# Fitting a helical minibinder to a Cerasicoccus chemotaxis-related protein

A surface that mixes exposed hydrocarbon with charged side chains and open backbone groups poses a double problem: a binder must cover the greasy parts while replacing the hydrogen bonds that buried polar groups lose to water. The strands and loops of this site, on a chemotaxis-related protein from Cerasicoccus, form such a surface.

Target sequence: MLTVLFHLGDQSFAIDAECVEIVIPALPLRPVPGAPAFVGGRFEYRGRIIPVIDLGQLIFKHPLNEGLSSRYMLIQYKKPQGGTALLGLWAERVTETLEVSDDMLAEGGVSPPDARYLGRIFTSPDGAIVQCVETSDLLSAEVRDLLFNEPSAKTAP

Starting binder, 77 residues in three helices: DRIERLKIIVEAYELMDKIYELVYDNDFDEEIAEKLDELWEKLKELLFKSNFDNNEDLAELRGQMEEFKEEVMEQRQ

Predicted structure:
């Protein structure tokens, strides 16, 4: 599996490169009123409005500070009701792509119910422990509806 | 093709990050700052174009970034 490695502080993470559309420099964000703290904001990209998740706030409960190495990984996010939407993941550094075989992956232990997106781990060639992130599990149904305006019930015509 | 473009982009970011690290603890030379700005503007232009068939342009820019990193390393030691 090809992965994209990224960083939050001195900790290393990876996501499946197959879901990544592009990685762009961080851009100014507009707030999303009423959203959880880990929703960093939204911006326009090629005529689309894209919400951005502050991964520092989501994972460590500490907001990221905007810096020269700040990146948005734009991922295709599959919705249970069908279709896809772009979701921005704010990271501090995006450093490489790395091929990871299944036999390199180990269980990261028991994930808390609100952190099911924390998947397996592996050791990078330079010896760092890398935490895989399962992008499909990042957002609750409530947050998904808020950000993408999808109804969770079939009461409309 | 998308994966190849992604690899080039990620490599370009790591090159730019390394260049910033090399100049962080030194007097910031105006010529280096202008070149950094030029490389960033070229990268942003390629990333925000509506045309996605730019892998050759991205690979060329990555090469320019690599050459610039080597020049900075030789000057700063």
């Amino acid at each position: 599996m090809l992965t994209v490695l990224f960083h939050l502080g001195d900790q290393s993470f990876a996501i499946d490169a197959e879901c990544v559309e592009i990685v762009i420099p961080a851009l100014p964000l507009r707030p999303v009123p009423g959203a959880p703290a880990f929703v960093g904001g939204r911006f326009e990209y090629r005529g689309r409005i894209i919400p951005v998740i502050d991964l520092g706030q989501l994972i460590f409960k500490h907001p990221l500070n905007e810096g020269l190495s700040s990146r948005y990984m734009l991922i295709q996010y599959k919705k249970p009701q069908g279709g896809t939407a772009l979701l921005g993941l704010w990271a501090e550094r995006v450093t490489e792509t790395l091929e990871v075989s299944d036999d390199m992956l180990a269980e990261g232990g028991v994930s808390p119910p609100d952190a099911r997106y924390l998947g397996r781990i592996f050791t990078s060639p330079d010896g760092a422990i890398v935490q895989c992130v399962e992008t499909s599990d990042l957002l609750s149904a409530e947050v998904r509806d808020l950000l993408f305006n999808e109804p969770s019930a079939k009461t409309a015509p | 093709d998308r994966i190849e473009r992604l690899k080039i982009i990620v490599e370009a970011y790591e090159l730019m990050d390394k260049i910033y690290e090399l100049v962080y603890d030194n007097d910031f030379d105006e010529e280096i700052a202008e070149k950094l700005d030029e490389l960033w503007e070229k990268l942003k232009e390629l990333l925000f174009k509506s045309n996605f068939d730019n892998n050759e342009d991205l690979a060329e820019l990555r090469g320019q970034m690599e050459e610039f990193k080597e020049e900075v390393m030789e000057q700063r030691q």

All structures and effects on binding described here come from computation rather than experiment. Each round edits the baseline, the best design so far. Target residues are labelled as such; all others belong to the binder.

## Round 1: Y13->N + K49->Y + F52->L

On helix 1, Y13 covers target V23, I24, P25 and R71 and hydrogen-bonds to the target V23 backbone. On helix 2, the K49 backbone bonds to target R46. Loop residue F52 has no lasting partner.

In this variant, the predicted interaction is strengthened, and all three edits enter the baseline. N13 hydrogen-bonds to target R71, while Y49 and L52 only graze the target. Nearby, I9 gains target V23 and L47 gains target I24, suggesting a closer fit, though no single edit can take the credit.

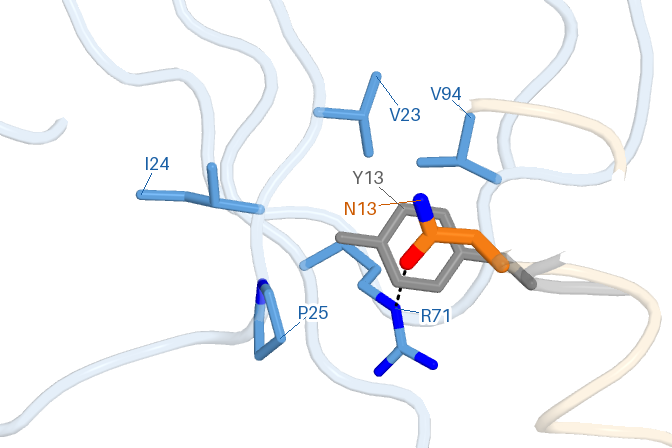
Y13->N beside target V23, I24, P25 and R71, with the old side chain gray, the new one orange and target residues blue. The close-ups each come from a single predicted structure, whose polar contacts are dashed; some don't hold up in repeat predictions, and the text doesn't count them.

## Round 2: I9->V + V10->I + L52->E

On helix 1, I9 rests against target I22 and V23, and V10 against target V94, E96 and T97. L52 skims target I22 and R46.

With these edits, modelled binding gets much worse. V9 keeps its partners, I10 reaches target V4, V23 and T95, and E52 makes no lasting contact. The bulkier I10 may unsettle the helix, since L6 leaves target A17 and R5 approaches the like-charged target R46.

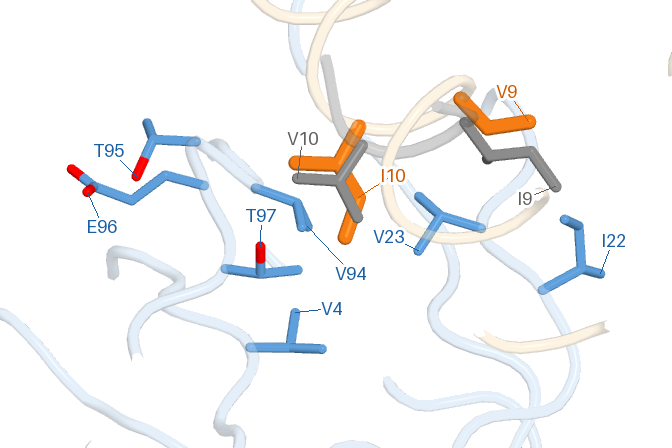
V10->I and I9->V among target V4, I22, V23 and V94 through T97.

## Round 3: K7->H + V10->H + N13->K

Along helix 1, K7 touches target L2 and T97, V10 meets the strand bearing target V94, and N13 bonds to target R71.

The edited binder is expected to bind far less avidly. It cannot be placed reliably, so its contacts are unknown. Plausibly, histidine is too large and polar for position 10, and K13 repels target R71.

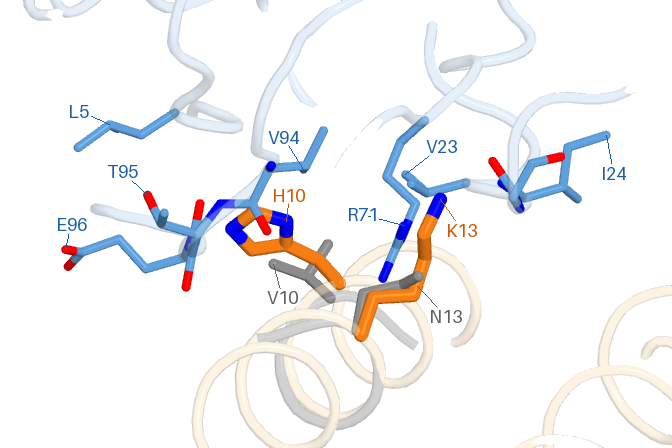
V10->H and N13->K laid onto the baseline pose, near target V23, P25, R71 and V94.

## Round 4: E14->Q + L47->F + S50->Y

E14, on helix 1, touches target T95. L47, on helix 2, lies against target I22 and I24, its backbone bonding to target Y45 and R46. The backbone of loop residue S50 also bonds to target R46.

The combination appears strongly detrimental to predicted binding. Q14 adds a bond to the target T95 backbone, but the binder shifts, F47 and Y50 disengage, and W40 loses target P25 and R71. The new rings probably fit poorly around the end of helix 2.

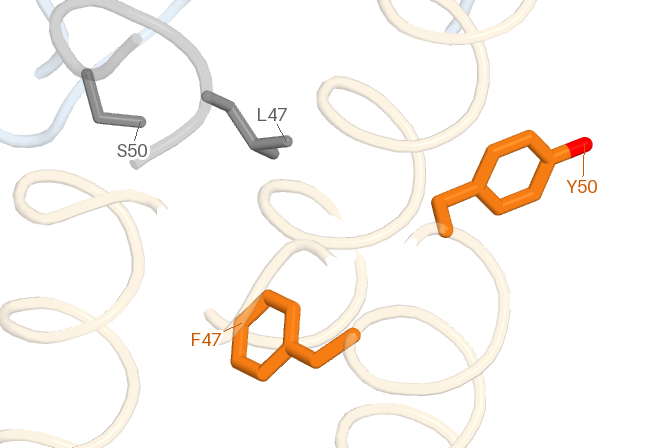
L47->F and S50->Y, with the baseline binder laid onto the new pose.

## Round 5: E14->K + F48->L + E66->Q

E14 contacts target T95, while F48, on helix 2, spans target I24, P25, L27 and Y45. E66, on helix 3, lies outside the interface.

In this variant, the computed interaction is preserved, and the baseline stands. K14 forms a salt bridge with target E96, while L48 gives up target P25 and a backbone bond to target R46. Gain and loss may cancel.

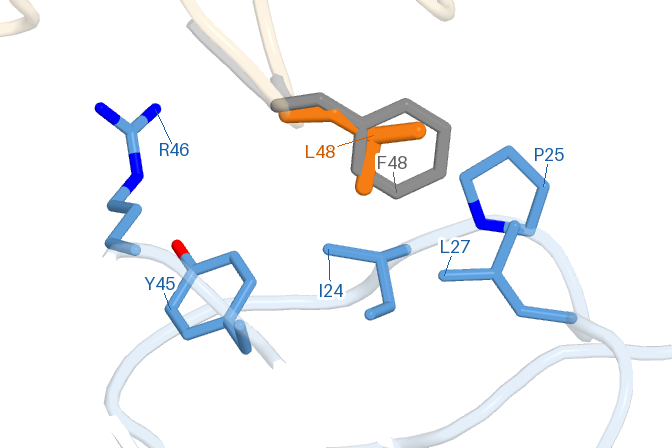
F48->L beside target I24, P25, L27, Y45 and R46.

## Round 6: K7->I + E14->K + F48->L

The same edits at E14 and F48 now accompany one at K7, which lies across target L2 and T97.

Here, predicted binding gets much worse. I7 keeps those neighbors, but K14 forms no salt bridge, and L48 and W40 lose their hold. Comparison with round 5 implicates K7->I, although its local contacts do not explain the damage.

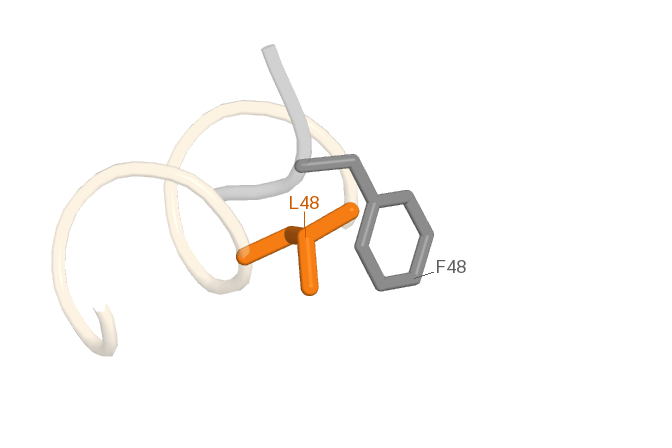
F48->L, with the baseline binder superimposed on the new pose.

## Round 7: N13->H + E14->Q + Y49->E

N13 bonds to target R71, E14 touches target T95, and Y49 brushes target R46.

With these edits, the modelled binder may well bind just as before, and none is kept. H13 retains the bond and recovers the original tyrosine's contacts. The E49 backbone bonds to target R46 as those of F48 and S50 let go, suggesting an even trade overall.

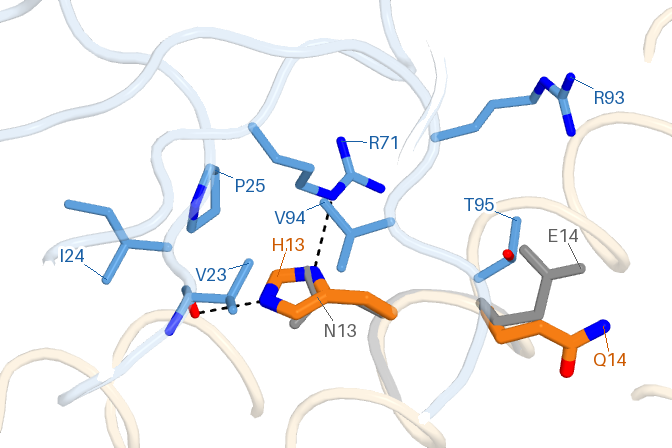
N13->H and E14->Q near target V23, P25, R71 and T95.

## Round 8: L6->F + K44->E + F48->W

L6, on helix 1, meets target A17 and V20. On helix 2, K44 grazes target P25, and F48 covers target I24, P25, L27 and Y45.

These edits appear highly detrimental to computed binding. F6 adds target V4, V23 and T97, W48 exchanges target P25 for target F43, and E44 loses contact. The larger rings may crowd the interface, or the charge reversal may be costly.

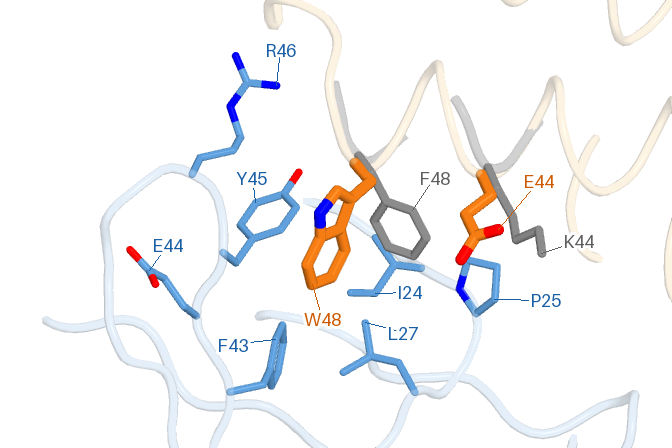
F48->W and K44->E near target I24, P25, L27, F43 and Y45.

## Round 9: R2->K + F48->Y + S50->G

Early in helix 1, R2 pairs with target E18 and bonds to the backbones of target E18 and V20. F48 covers the patch around target P25, and both its backbone and that of S50 engage target R46.

The predicted interaction is strengthened, and this variant becomes the baseline. K2 forms a salt bridge with target E21. Y48 leaves target Y45 but hydrogen-bonds to the target P25 backbone. G50 keeps its bond to target R46, which the L46 backbone now also engages. The tyrosine hydroxyl and glycine's flexibility could both help, but their effects are not separated.

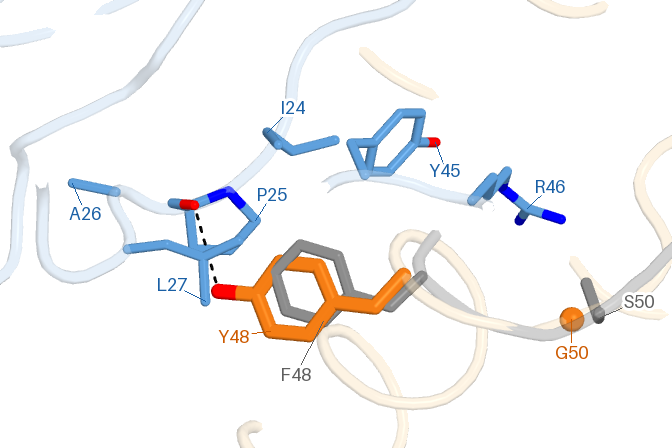
F48->Y and S50->G beside target I24, P25, L27, Y45 and R46.

## Round 10: Y24->E + L43->F + E74->R

Y24, L43 and E74, one on each helix, have no persistent target partners.

Modelled binding stays where it was, as does the baseline. F43 reaches target P25 while L47 loses target I22, perhaps an offsetting exchange. E24 and R74 remain outside the interface.

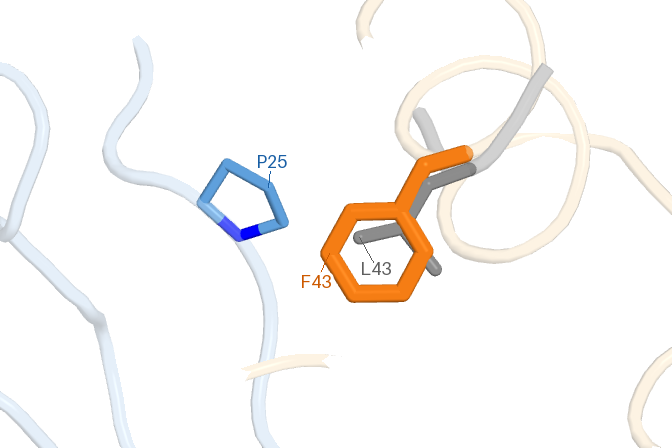
L43->F beside target P25.

## Round 11: K2->R + K42->R + E45->D

K2 pairs with target E21, whereas K42 and E45, on helix 2, do not engage the target.

This binder is expected to bind about as before and is not retained. R2 returns to target E18 and V20, while R42 and D45 stay uninvolved. Either basic residue seems able to find an acidic partner from position 2.

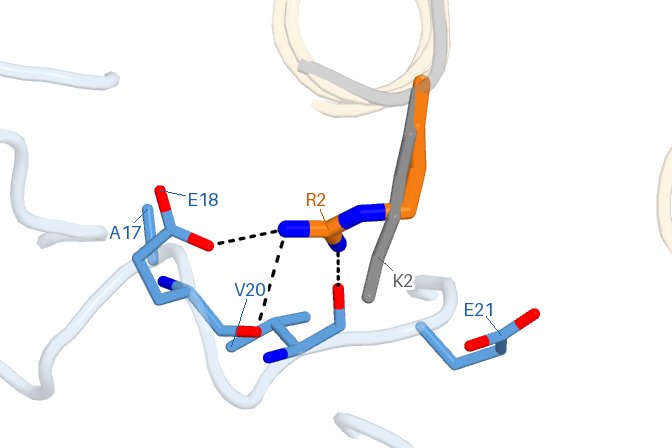
K2->R near target A17, E18, V20 and E21.

## Round 12: I3->T + D17->T + W40->M

On helix 1, I3 touches target L2, and D17 meets target S69 and forms a salt bridge with target R71. W40, on helix 2, covers target P25 and R71.

The edits appear inconsequential for predicted binding and are dropped. T3 only skims target L2, and M40 keeps just target P25. Compensation may come from T17, which hydrogen-bonds to target R71, and from E14, which now pairs with target R93.

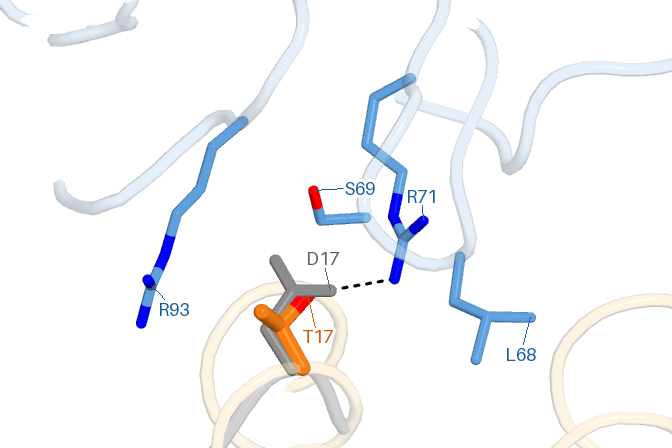
D17->T among target L68, S69, R71 and R93.

## Round 13: I3->N + W40->M + G50->E

I3 again starts against target L2, and W40 against target P25 and R71. The G50 backbone bonds to target R46.

In this variant, the computed interaction is weakened. N3, M40 and E50 still reach target L2, P25 and R46, respectively, but L46 loses its backbone bond. Because round 12 tolerates M40, suspicion falls on the polar N3 or the loss of glycine.

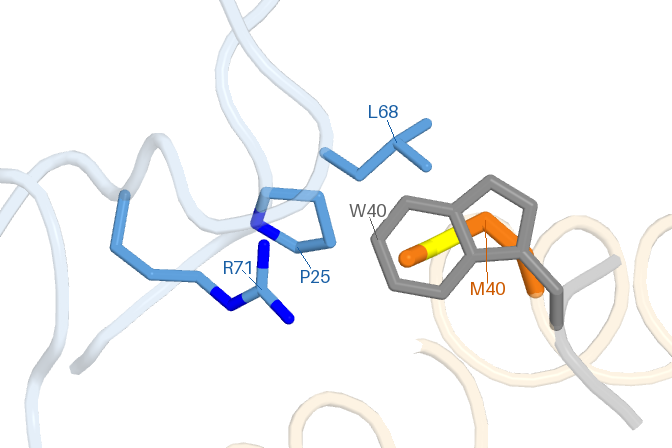
W40->M near target P25, L68 and R71.

## Round 14: K44->E + L47->H + Y49->L

K44 rests on target P25, L47 lies against target I22 and I24, and Y49 brushes target R46.

Predicted binding gets much worse. H47 keeps those nonpolar neighbors but loses the backbone bonds to target Y45 and R46, while E44 and L49 lack lasting contacts. A polar ring in leucine's place may distort the helix end, though the other edits could contribute.

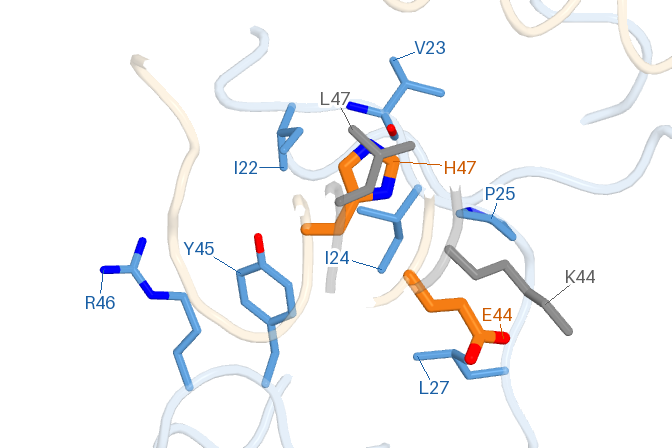
L47->H and K44->E beside target I22, I24, P25, Y45 and R46.

## Round 15: Y48->I + Y49->W + G50->T

Y48 covers target I24, P25 and L27. Its backbone and that of G50 bond to target R46, which Y49 only grazes.

With these edits, the binder is predicted to bind far less avidly. All three positions disengage, as does W40. Branched side chains at 48 and 50, flanking a bulky tryptophan, may disfavor the turn out of helix 2.

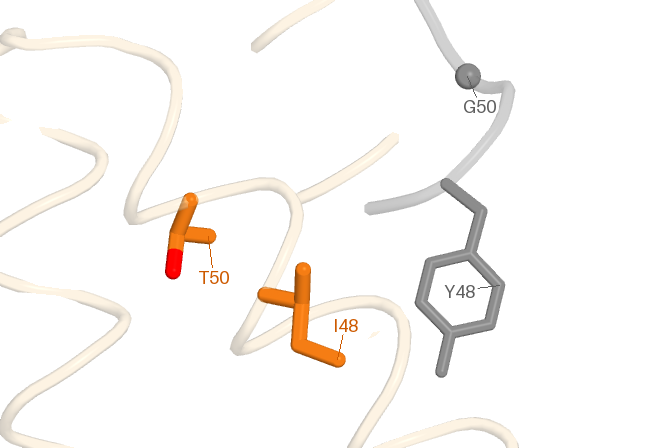
Y48->I and G50->T, with the baseline binder overlaid on the new pose.

## Round 16: K2->R + E14->K + Y48->I

K2 pairs with target E21, E14 touches target T95, and Y48 bonds to the target P25 backbone.

This set appears inconsequential for modelled binding and is not kept. I48 retains only target L27 and the backbone bond to target R46. Salt bridges from R2 to target E18 and from K14 to target E96 may compensate. Isoleucine at 48 is therefore unlikely to explain round 15 alone.

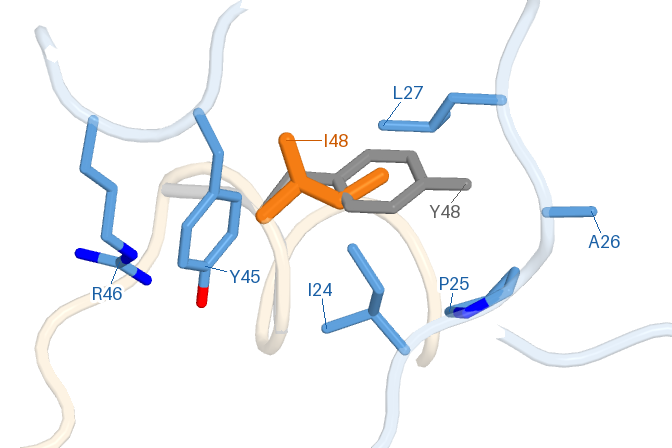
Y48->I beside target I24, P25, L27 and R46.

## Round 17: E14->I + L46->Q + G50->E

E14 contacts target T95, while the backbones of L46 and G50 hold target R46.

In this variant, the predicted interaction is weakened. I14 adds target E96 and E50 keeps its bond, but Q46 merely brushes target R46, and V10 loses target V94. As in round 13, G50->E accompanies a lost bond at position 46, hinting that glycine helps shape this turn.

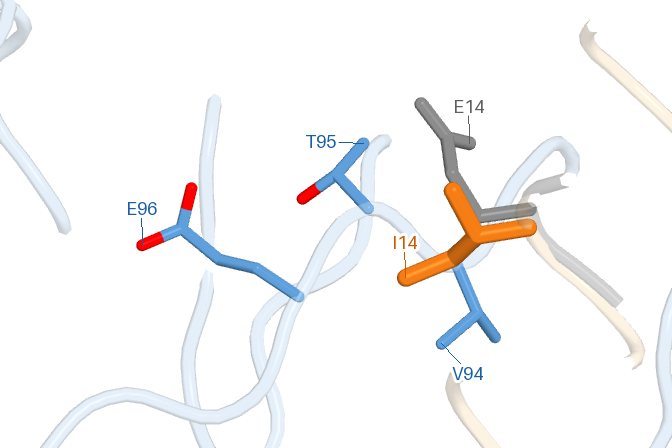
E14->I beside target V94, T95 and E96.

## Round 18: N13->W + W40->E + K44->E

In the baseline, N13 bonds to target R71 and the target V23 backbone. W40 covers target P25 and R71, and K44 touches target P25.

This binder is expected to bind less avidly. W13 spreads over target V23, I24, P25 and R71 but loses the bond to the arginine. E40 disengages, while E44 still touches target P25. Carboxylates probably make poor cover for this nonpolar proline.

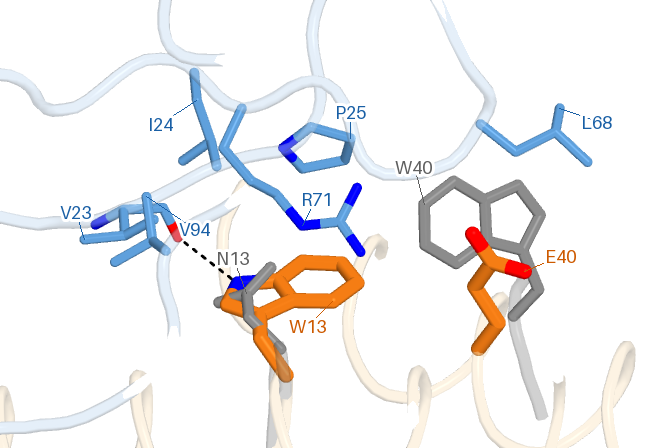
N13->W and W40->E near target V23, I24, P25 and R71.

## The resulting design

The best design carries Y13->N + K49->Y + F52->L from round 1 and R2->K + F48->Y + S50->G from round 9. Its predicted binding is far better than the starting binder's, and its interface is modelled with confidence.

Final sequence: DKIERLKIIVEANELMDKIYELVYDNDFDEEIAEKLDELWEKLKELLYYGNLDNNEDLAELRGQMEEFKEEVMEQRQ

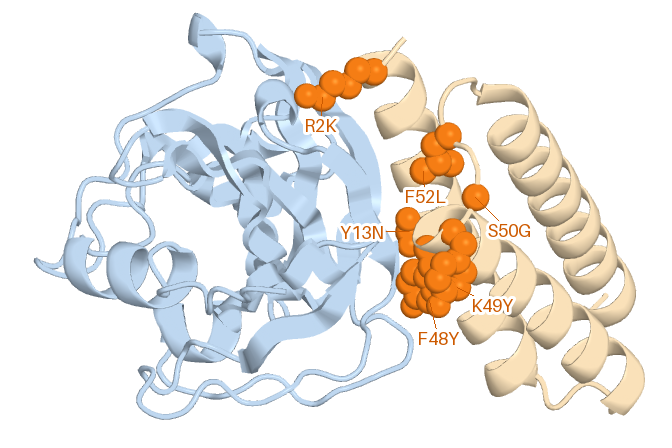
The final complex, with the target pale blue, the binder pale orange and side chains that differ from the start as orange spheres.

## What this target wants from a binder

Along helix 1, the predictions favor aliphatic L6, I9 and V10 against the target's nonpolar surface, with K7 alongside and either lysine or arginine at position 2. Asparagine or histidine at 13 and aspartate or threonine at 17 supply polar partners for target R71.

On helix 2, they favor a nonpolar side chain at 40 over target P25, leucine at 47 against target I22 and I24, and tyrosine at 48, although smaller hydrophobic residues sometimes serve there. The backbone from 46 to 50 should stay arranged around target R46, which glycine at 50 seems to assist.

Because edits come in groups, the cautions are inferences. The predictions disfavor extra bulk at 6 or 10, replacement of K7, rings at 47, glutamate at 44, and large or branched residues at 50. Extra side-chain contacts count for little in these models when the end of helix 2 loses its grip.